Editing a minibinder against a DUF3303 domain-containing protein

The target was a DUF3303 domain-containing protein from a Caldilineaceae bacterium.

Target sequence: MKFLIVSKPRGSILQNASPEAIQQGKDMIQQGMDKGIIEAAYGLVSGGSVWVVNVDSNESLATWLRRYKFIYVHDVEVTPITDLNDLLDGYISHRS

Starting binder: MSLAERAAEVMDDYFDLYEEAEAAGLDDLAEKIYGDLSVFPNFKFFAKYAEKSKDEESRKAFEKAVDFAEKSLEDFEELFEKEKKKR

Predicted structure:
Amino acid sequence: MKFLIVSKPRGSILQNASPEAIQQGKDMIQQGMDKGIIEAAYGLVSGGSVWVVNVDSNESLATWLRRYKFIYVHDVEVTPITDLNDLLDGYISHRS
Amino acid sequence: MSLAERAAEVMDDYFDLYEEAEAAGLDDLAEKIYGDLSVFPNFKFFAKYAEKSKDEESRKAFEKAVDFAEKSLEDFEELFEKEKKKR
């Protein structure tokens, strides 16, 4: 199951993080990418981040979204997504 | 203690220290602790992944993150006690 996650902090939380903590976060993002858990991750120039994640259940998604109690102070939008061509192929099949 | 148990404990202790710093009125310290918490990887998710997958490479990578968090927590605890004595 694939999800688009947009996270916007309600303040400048990242400016208070130590460089070493940021590096650990970067290393684990790379680990998530190497294992196919994180398909894409982008920083928003205006602030925040955008993620495409692969999880196998709603329970895994909920675990992903609930990192720490502080994460609930972000504005988080979660949208199920699929390959656009697969979606369009499905529409073609329904018309056959 | 398993890596998953270490990860859970260090994150709980990190958050507790944030709450203690906030309650003590140590706002600058509380903001630094919160900053680190906001950029740490999803420890709960990755701890479960490392245990279930039995992937040694993933386990080693996550253990480095846990080791860092444990060391950083010790430094923050020391700073918290130092700042508390000034009050």

All structures and binding effects described here were computed, not measured, and would need experiments to confirm them.

Round 1. The binder variant p.Leu37Val + p.Phe46Asp + p.Glu57Arg had far lower predicted affinity than the starting design, the first baseline. No reliable complex emerged. Binder Phe46 had rested against target Met28, Gly32 and Trp64, and binder Glu57 had formed a salt bridge with target Lys35. Burying a carboxylate and pairing two positive charges were both plausible costs. Binder Leu37 had only grazed the target.

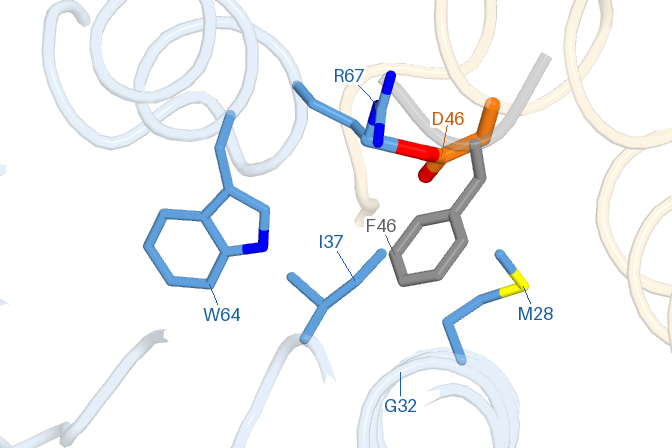
The p.Phe46Asp site near target Met28, Gly32 and Trp64, with the old side chain gray, the new one orange and target residues blue. In every panel, a dashed line is a polar contact in that particular model; the text goes by what most predictions agree on, which may be fewer bonds.

Round 2. The modelled interface for p.Glu31Thr + p.Phe45Leu + p.Phe68Ser was far worse than the baseline's, with no dependable binding position. Binder Phe45 had covered target Ile37, Val55, Thr63 and Trp64, and binder Phe68 had covered target Glu20, Ala21 and Gln24. Replacing both rings probably mattered more than changing the binder's peripheral Glu31.

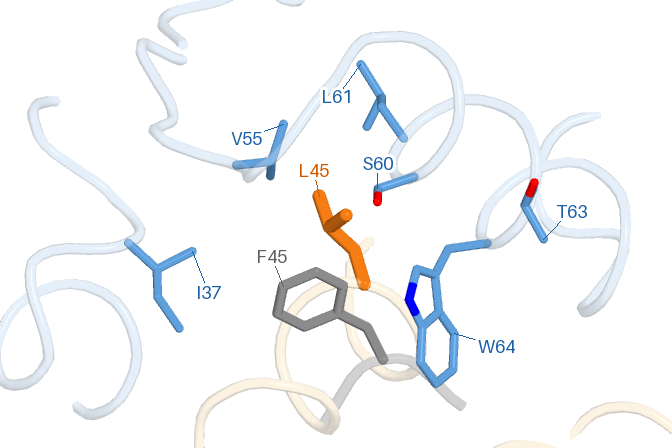
The p.Phe45Leu site near target Ile37, Val55, Thr63 and Trp64.

Round 3. The predicted effect of p.Val39Ile + p.Phe68His was much weaker binding, and the binder could not be placed with confidence. Its Val39 had fitted against target Ala17, Ala21 and Ile22, where isoleucine may have been too bulky, although the histidine's share could not be separated.

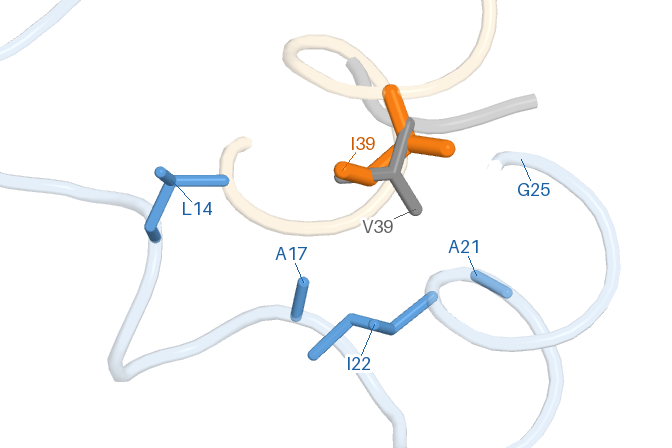
The p.Val39Ile site near target Ala17, Ala21 and Ile22.

Round 4. Variant p.Ala47Gly + p.Phe62His had lower computed affinity than the baseline, and its placement was uncertain. Binder Phe62 had leaned on target Met28, a greasy partner less suited to polar histidine. Binder Ala47 had made no lasting contact, but glycine could have loosened its helix.

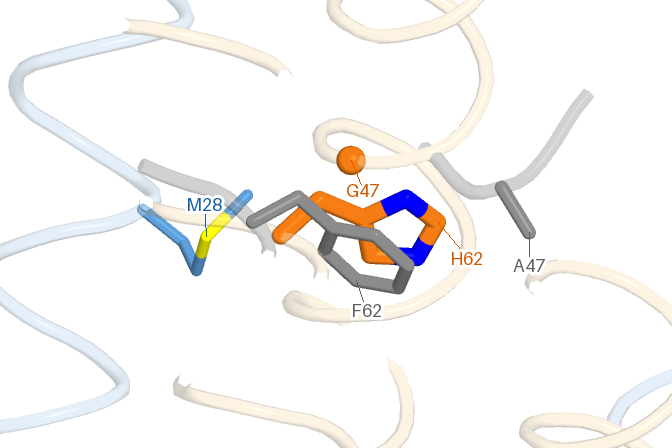
The p.Ala47Gly + p.Phe62His sites with target Met28.

Round 5. For p.Tyr34Leu + p.Asp36Glu, the predicted interface was better than the baseline's. Binder Leu34 kept the tyrosine's contact with target Ile13 but not Val73. Binder Glu36, like the shorter aspartate, hydrogen-bonded to the backbone and side chain of target Ser18, while binder Phe40 left target Ala21. These contacts did not explain the gain. Both edits entered the baseline.

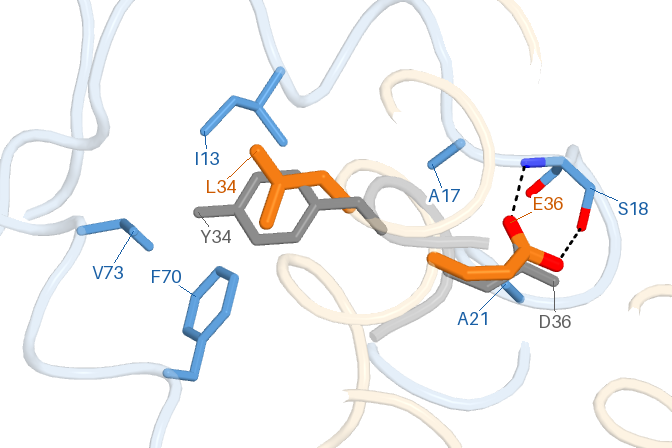
The p.Tyr34Leu + p.Asp36Glu sites near target Ile13, Ser18, Ala21 and Val73.

Round 6. With p.Asn42Met + p.Phe68His, binding was expected to become much weaker. No convincing complex formed. Binder Asn42 had hydrogen-bonded to target Arg67 and the backbone of target Trp64, which methionine could not reproduce. That loss was a plausible cause, though the binder's ring at position 68 also changed.

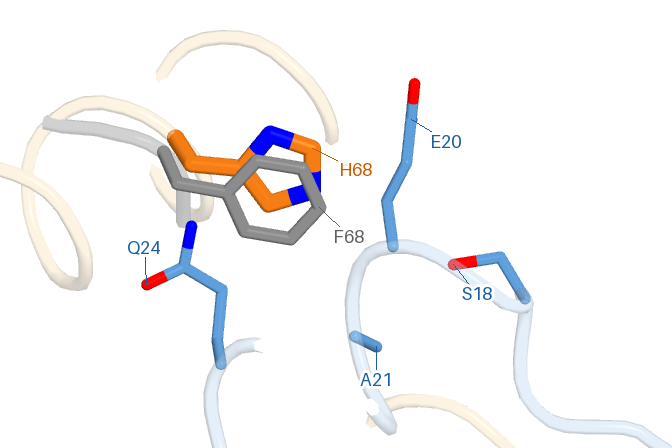
The p.Phe68His site near target Glu20, Ala21 and Gln24.

Round 7. Variant p.Phe15Ile + p.Glu57Asn fell far below the baseline in predicted affinity. Binder residue 15 moved from target Lys69 to Phe70. Target Lys35 lost both its salt bridge to binder residue 57 and its packing with binder Tyr49, suggesting that this edge of the interface had loosened.

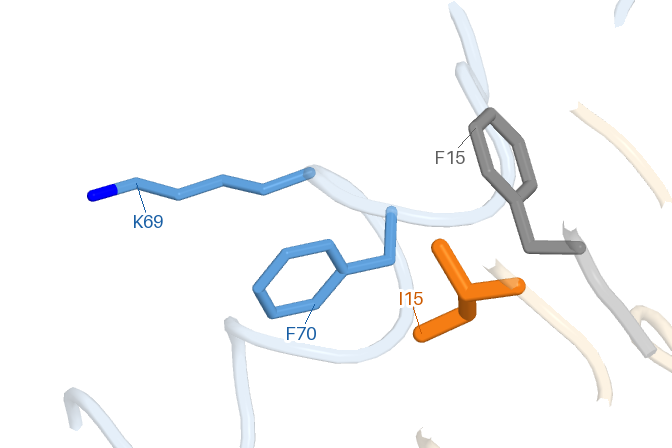
The p.Phe15Ile site near target Lys69 and Phe70.

Round 8. The computed interface for p.Lys44Ser + p.Ala50Leu + p.Ala61Val improved on the baseline, and the binder shifted on the target. Binder residue 44 traded target Thr63 for Trp64 and Tyr68, binder Val61 reached target Met28 as well as Gln31, and binder Leu50 made no persistent contact. The binder's first helix now met target Tyr68 through Ala4, Ala7 and Ala8, although binder Asn42 lost its bond to target Trp64. Removing the long lysine may have permitted this new seating, but no edit was tested alone. All three were carried forward.

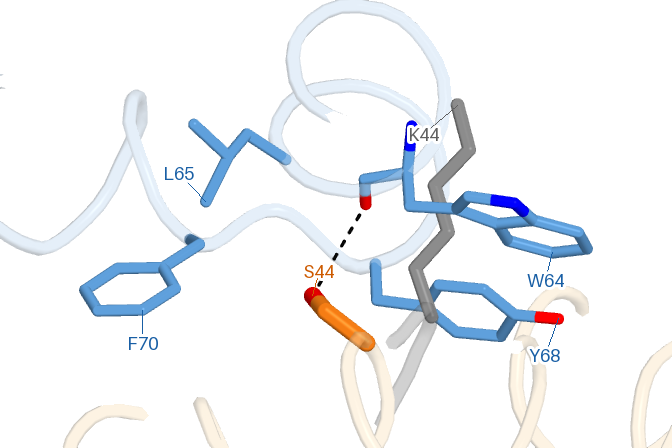
The p.Lys44Ser site near target Trp64, Leu65 and Tyr68, with the old binder overlaid on the new pose.

Round 9. The likely effect of p.Ala4Gly + p.Pro41Ser + p.Phe68His was little change in predicted binding, so the baseline stayed. Binder Gly4 kept the backbone hydrogen bond to target Tyr68, binder Ser41 stayed against target Phe70, and binder His68 added a hydrogen bond to target Glu20. Gains and losses elsewhere may have cancelled out.

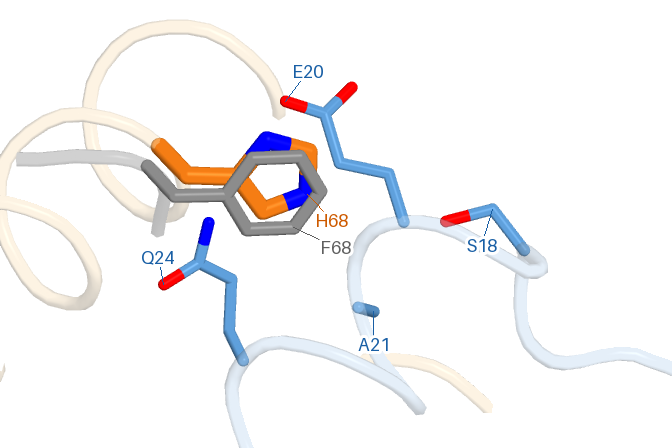
The p.Phe68His site with target Ser18, Glu20, Ala21 and Gln24.

Round 10. Variant p.Ala4Gly + p.Phe43Ile decreased modelled affinity relative to the baseline. Binder Phe43 had spanned target Met28 and Tyr68, whereas isoleucine reached only Met28. Target Tyr68 also slipped from binder Ala7 and Met11 and scarcely met binder Gly4, so a poorer hold on this tyrosine was a likely cause.

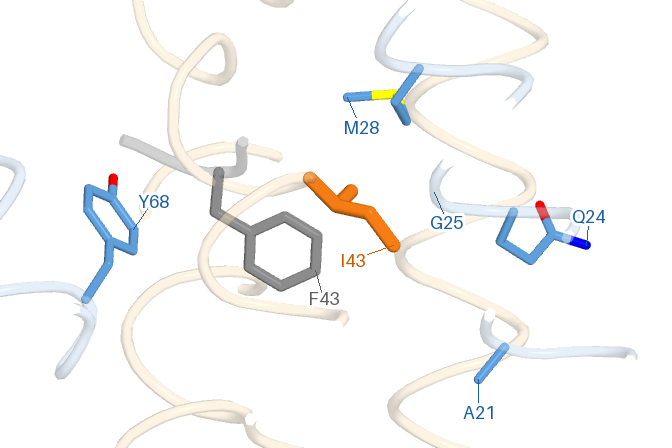
The p.Phe43Ile site near target Gly25, Met28 and Tyr68.

Round 11. The interface for p.Ser58Ala + p.Phe68His was predicted to be worse than the baseline's. Binder His68 kept the phenylalanine's packing partners, but binder Ala58 lacked the hydroxyl of serine, which had hydrogen-bonded to target Gln31. The missing bond seemed the likelier cost.

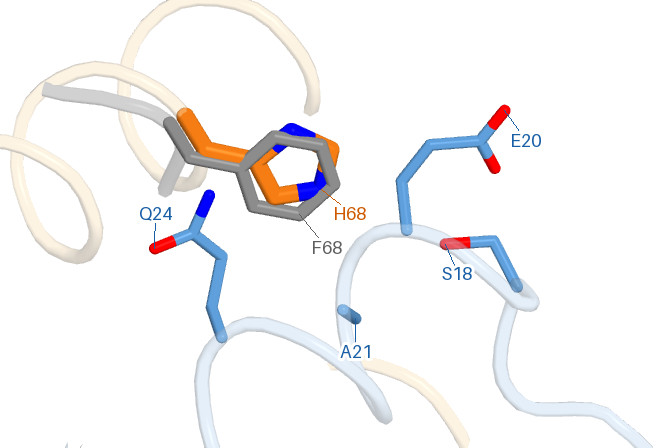
The p.Phe68His site beside target Glu20, Ala21 and Gln24.

Round 12. The expected effect of p.Asp55Ala + p.Ser58Ala was weaker binding. The hydrogen bond to target Gln31 vanished again, along with the salt bridge from Asp55, in the binder's loop, to target Lys35. Small nonpolar side chains apparently served this polar patch poorly.

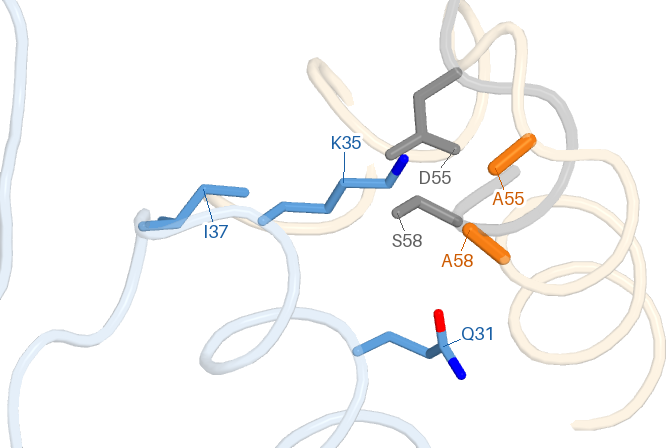
The p.Asp55Ala + p.Ser58Ala sites near target Gln31 and Lys35.

Round 13. Variant p.Glu36Val + p.Ser38Thr had lower predicted affinity than the baseline. Binder Thr38 kept a backbone hydrogen bond to target His74 and added packing there and on target Ile13 and Val73. Binder Val36, however, lost the glutamate's bonds to target Ser18, which probably outweighed the extra packing.

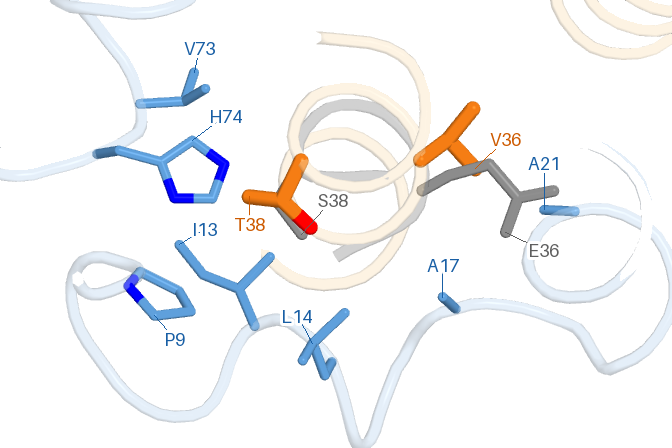
The p.Glu36Val + p.Ser38Thr sites near target Ile13, Ala21, Val73 and His74.

Round 14. For p.Ser44Thr + p.Lys52Arg + p.Glu57Ile, the modelled interface was worse than the baseline's. Binder Arg52 preserved a salt bridge to target Asp56, but binder Ile57 gave up the one to target Lys35, a plausible cost. Binder Thr44 still met target Trp64 and Tyr68, while binder Met11 and Phe15 lost target Lys69.

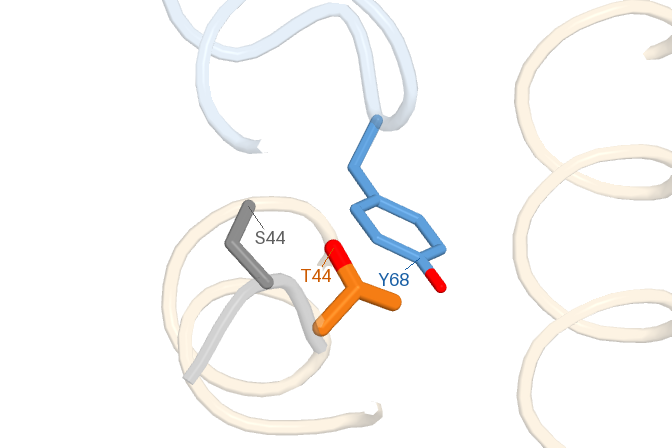
The p.Ser44Thr site near target Tyr68, with the old binder overlaid on the new pose.

Round 15. With p.Glu31Lys + p.Ala65Ile, binding was predicted to weaken. Binder residue 31 remained marginal, and binder Ile65 touched target Gln24 in addition to Met28. Elsewhere, binder Phe46 lost target Gly32 and binder Glu57 lost target Gln31, hinting that the larger side chain nudged its neighbours away.

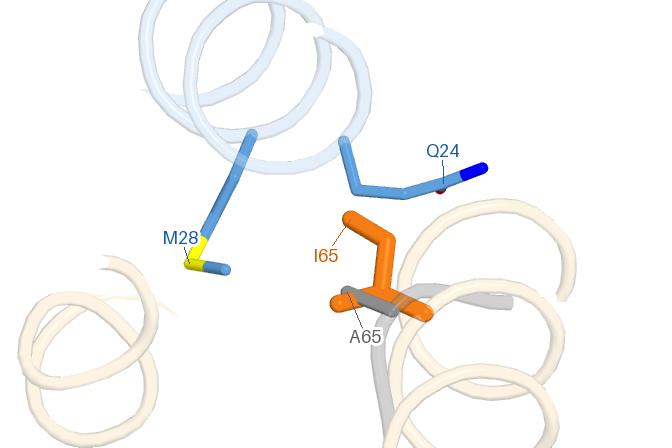
The p.Ala65Ile site near target Gln24 and Met28.

Round 16. Variant p.Pro41Ser + p.Phe68His increased computed affinity and became the baseline. Binder Ser41 stayed on target Phe70, and binder His68 kept target Glu20 and Gln24 while releasing Ala21. Binder Phe40, Ser44 and Phe46 gained target Ala21, Leu65 and Ile38, respectively. Removing proline may have let the second helix settle, though neither edit was isolated. Round 9 had differed only by p.Ala4Gly, so that glycine had erased the gain, perhaps by destabilizing the first helix.

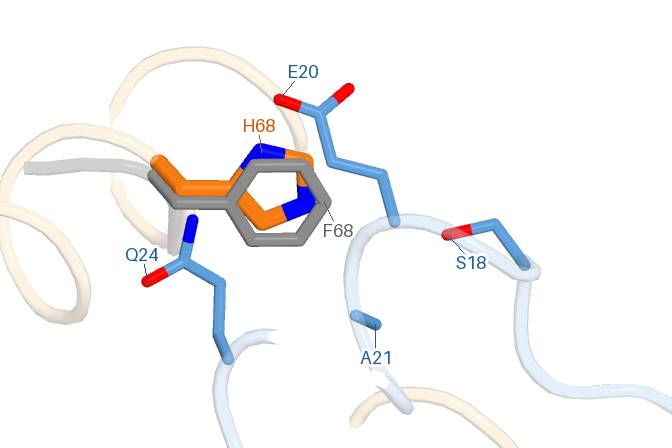
The p.Phe68His site among target Ser18, Glu20, Ala21 and Gln24.

Round 17. The predicted interface for p.Glu31Lys + p.Phe45Trp was worse than the new baseline's. Binder residue 31 still only brushed target Asn16. Binder Phe45 had nestled among target Ile5, Trp51, Val53 and Phe70; tryptophan exchanged the first two for Leu61, Leu65 and Tyr68. Binder Phe43 lost target Tyr68 and binder Ser44 lost its bond to target Trp64, suggesting that the larger ring disturbed the fit.

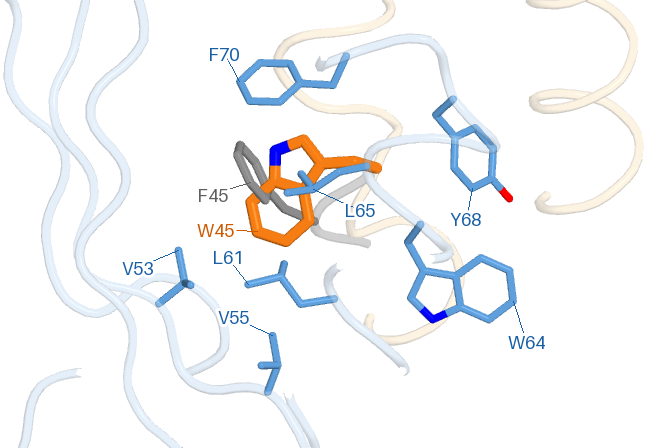
The p.Phe45Trp site near target Val53, Leu61, Leu65, Tyr68 and Phe70.

The best design came from round 16 and carried p.Tyr34Leu + p.Asp36Glu + p.Pro41Ser + p.Lys44Ser + p.Ala50Leu + p.Ala61Val + p.Phe68His. Its interface was confidently modelled and predicted to be far better than the starting one.

Final binder: MSLAERAAEVMDDYFDLYEEAEAAGLDDLAEKILGELSVFSNFSFFAKYLEKSKDEESRKVFEKAVDHAEKSLEDFEELFEKEKKKR

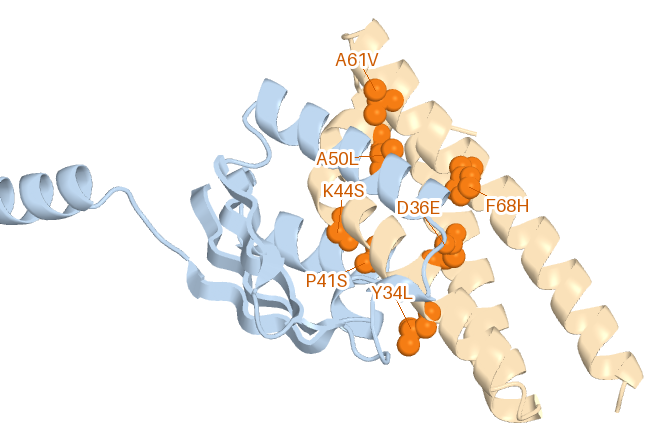
The final complex, with the target pale blue, the binder pale orange and side chains that differ from the start as orange spheres.

The predictions favored a phenylalanine-rich centre on the binder's second helix: Phe43 on target Met28 and Tyr68, Phe45 on target Ile5, Trp51, Val53 and Phe70, and Phe46 on target Met28, Gly32, Ile37 and Ile38. Around it, the preferred binder had small serines at 41 and 44, leucines at 34 and 50, histidine at 68, and nonpolar Val61, Phe62 and Ala65 over target Met28. At the rim, the predictions favored a carboxylate at binder 36 for target Ser18, a hydroxyl at 58 for target Gln31, and acids at 55 and 57 near target Lys35. They disfavored glycine at binder 4 and, less certainly because edits came in groups, resizing the central rings, putting charge among them or removing those polar side chains.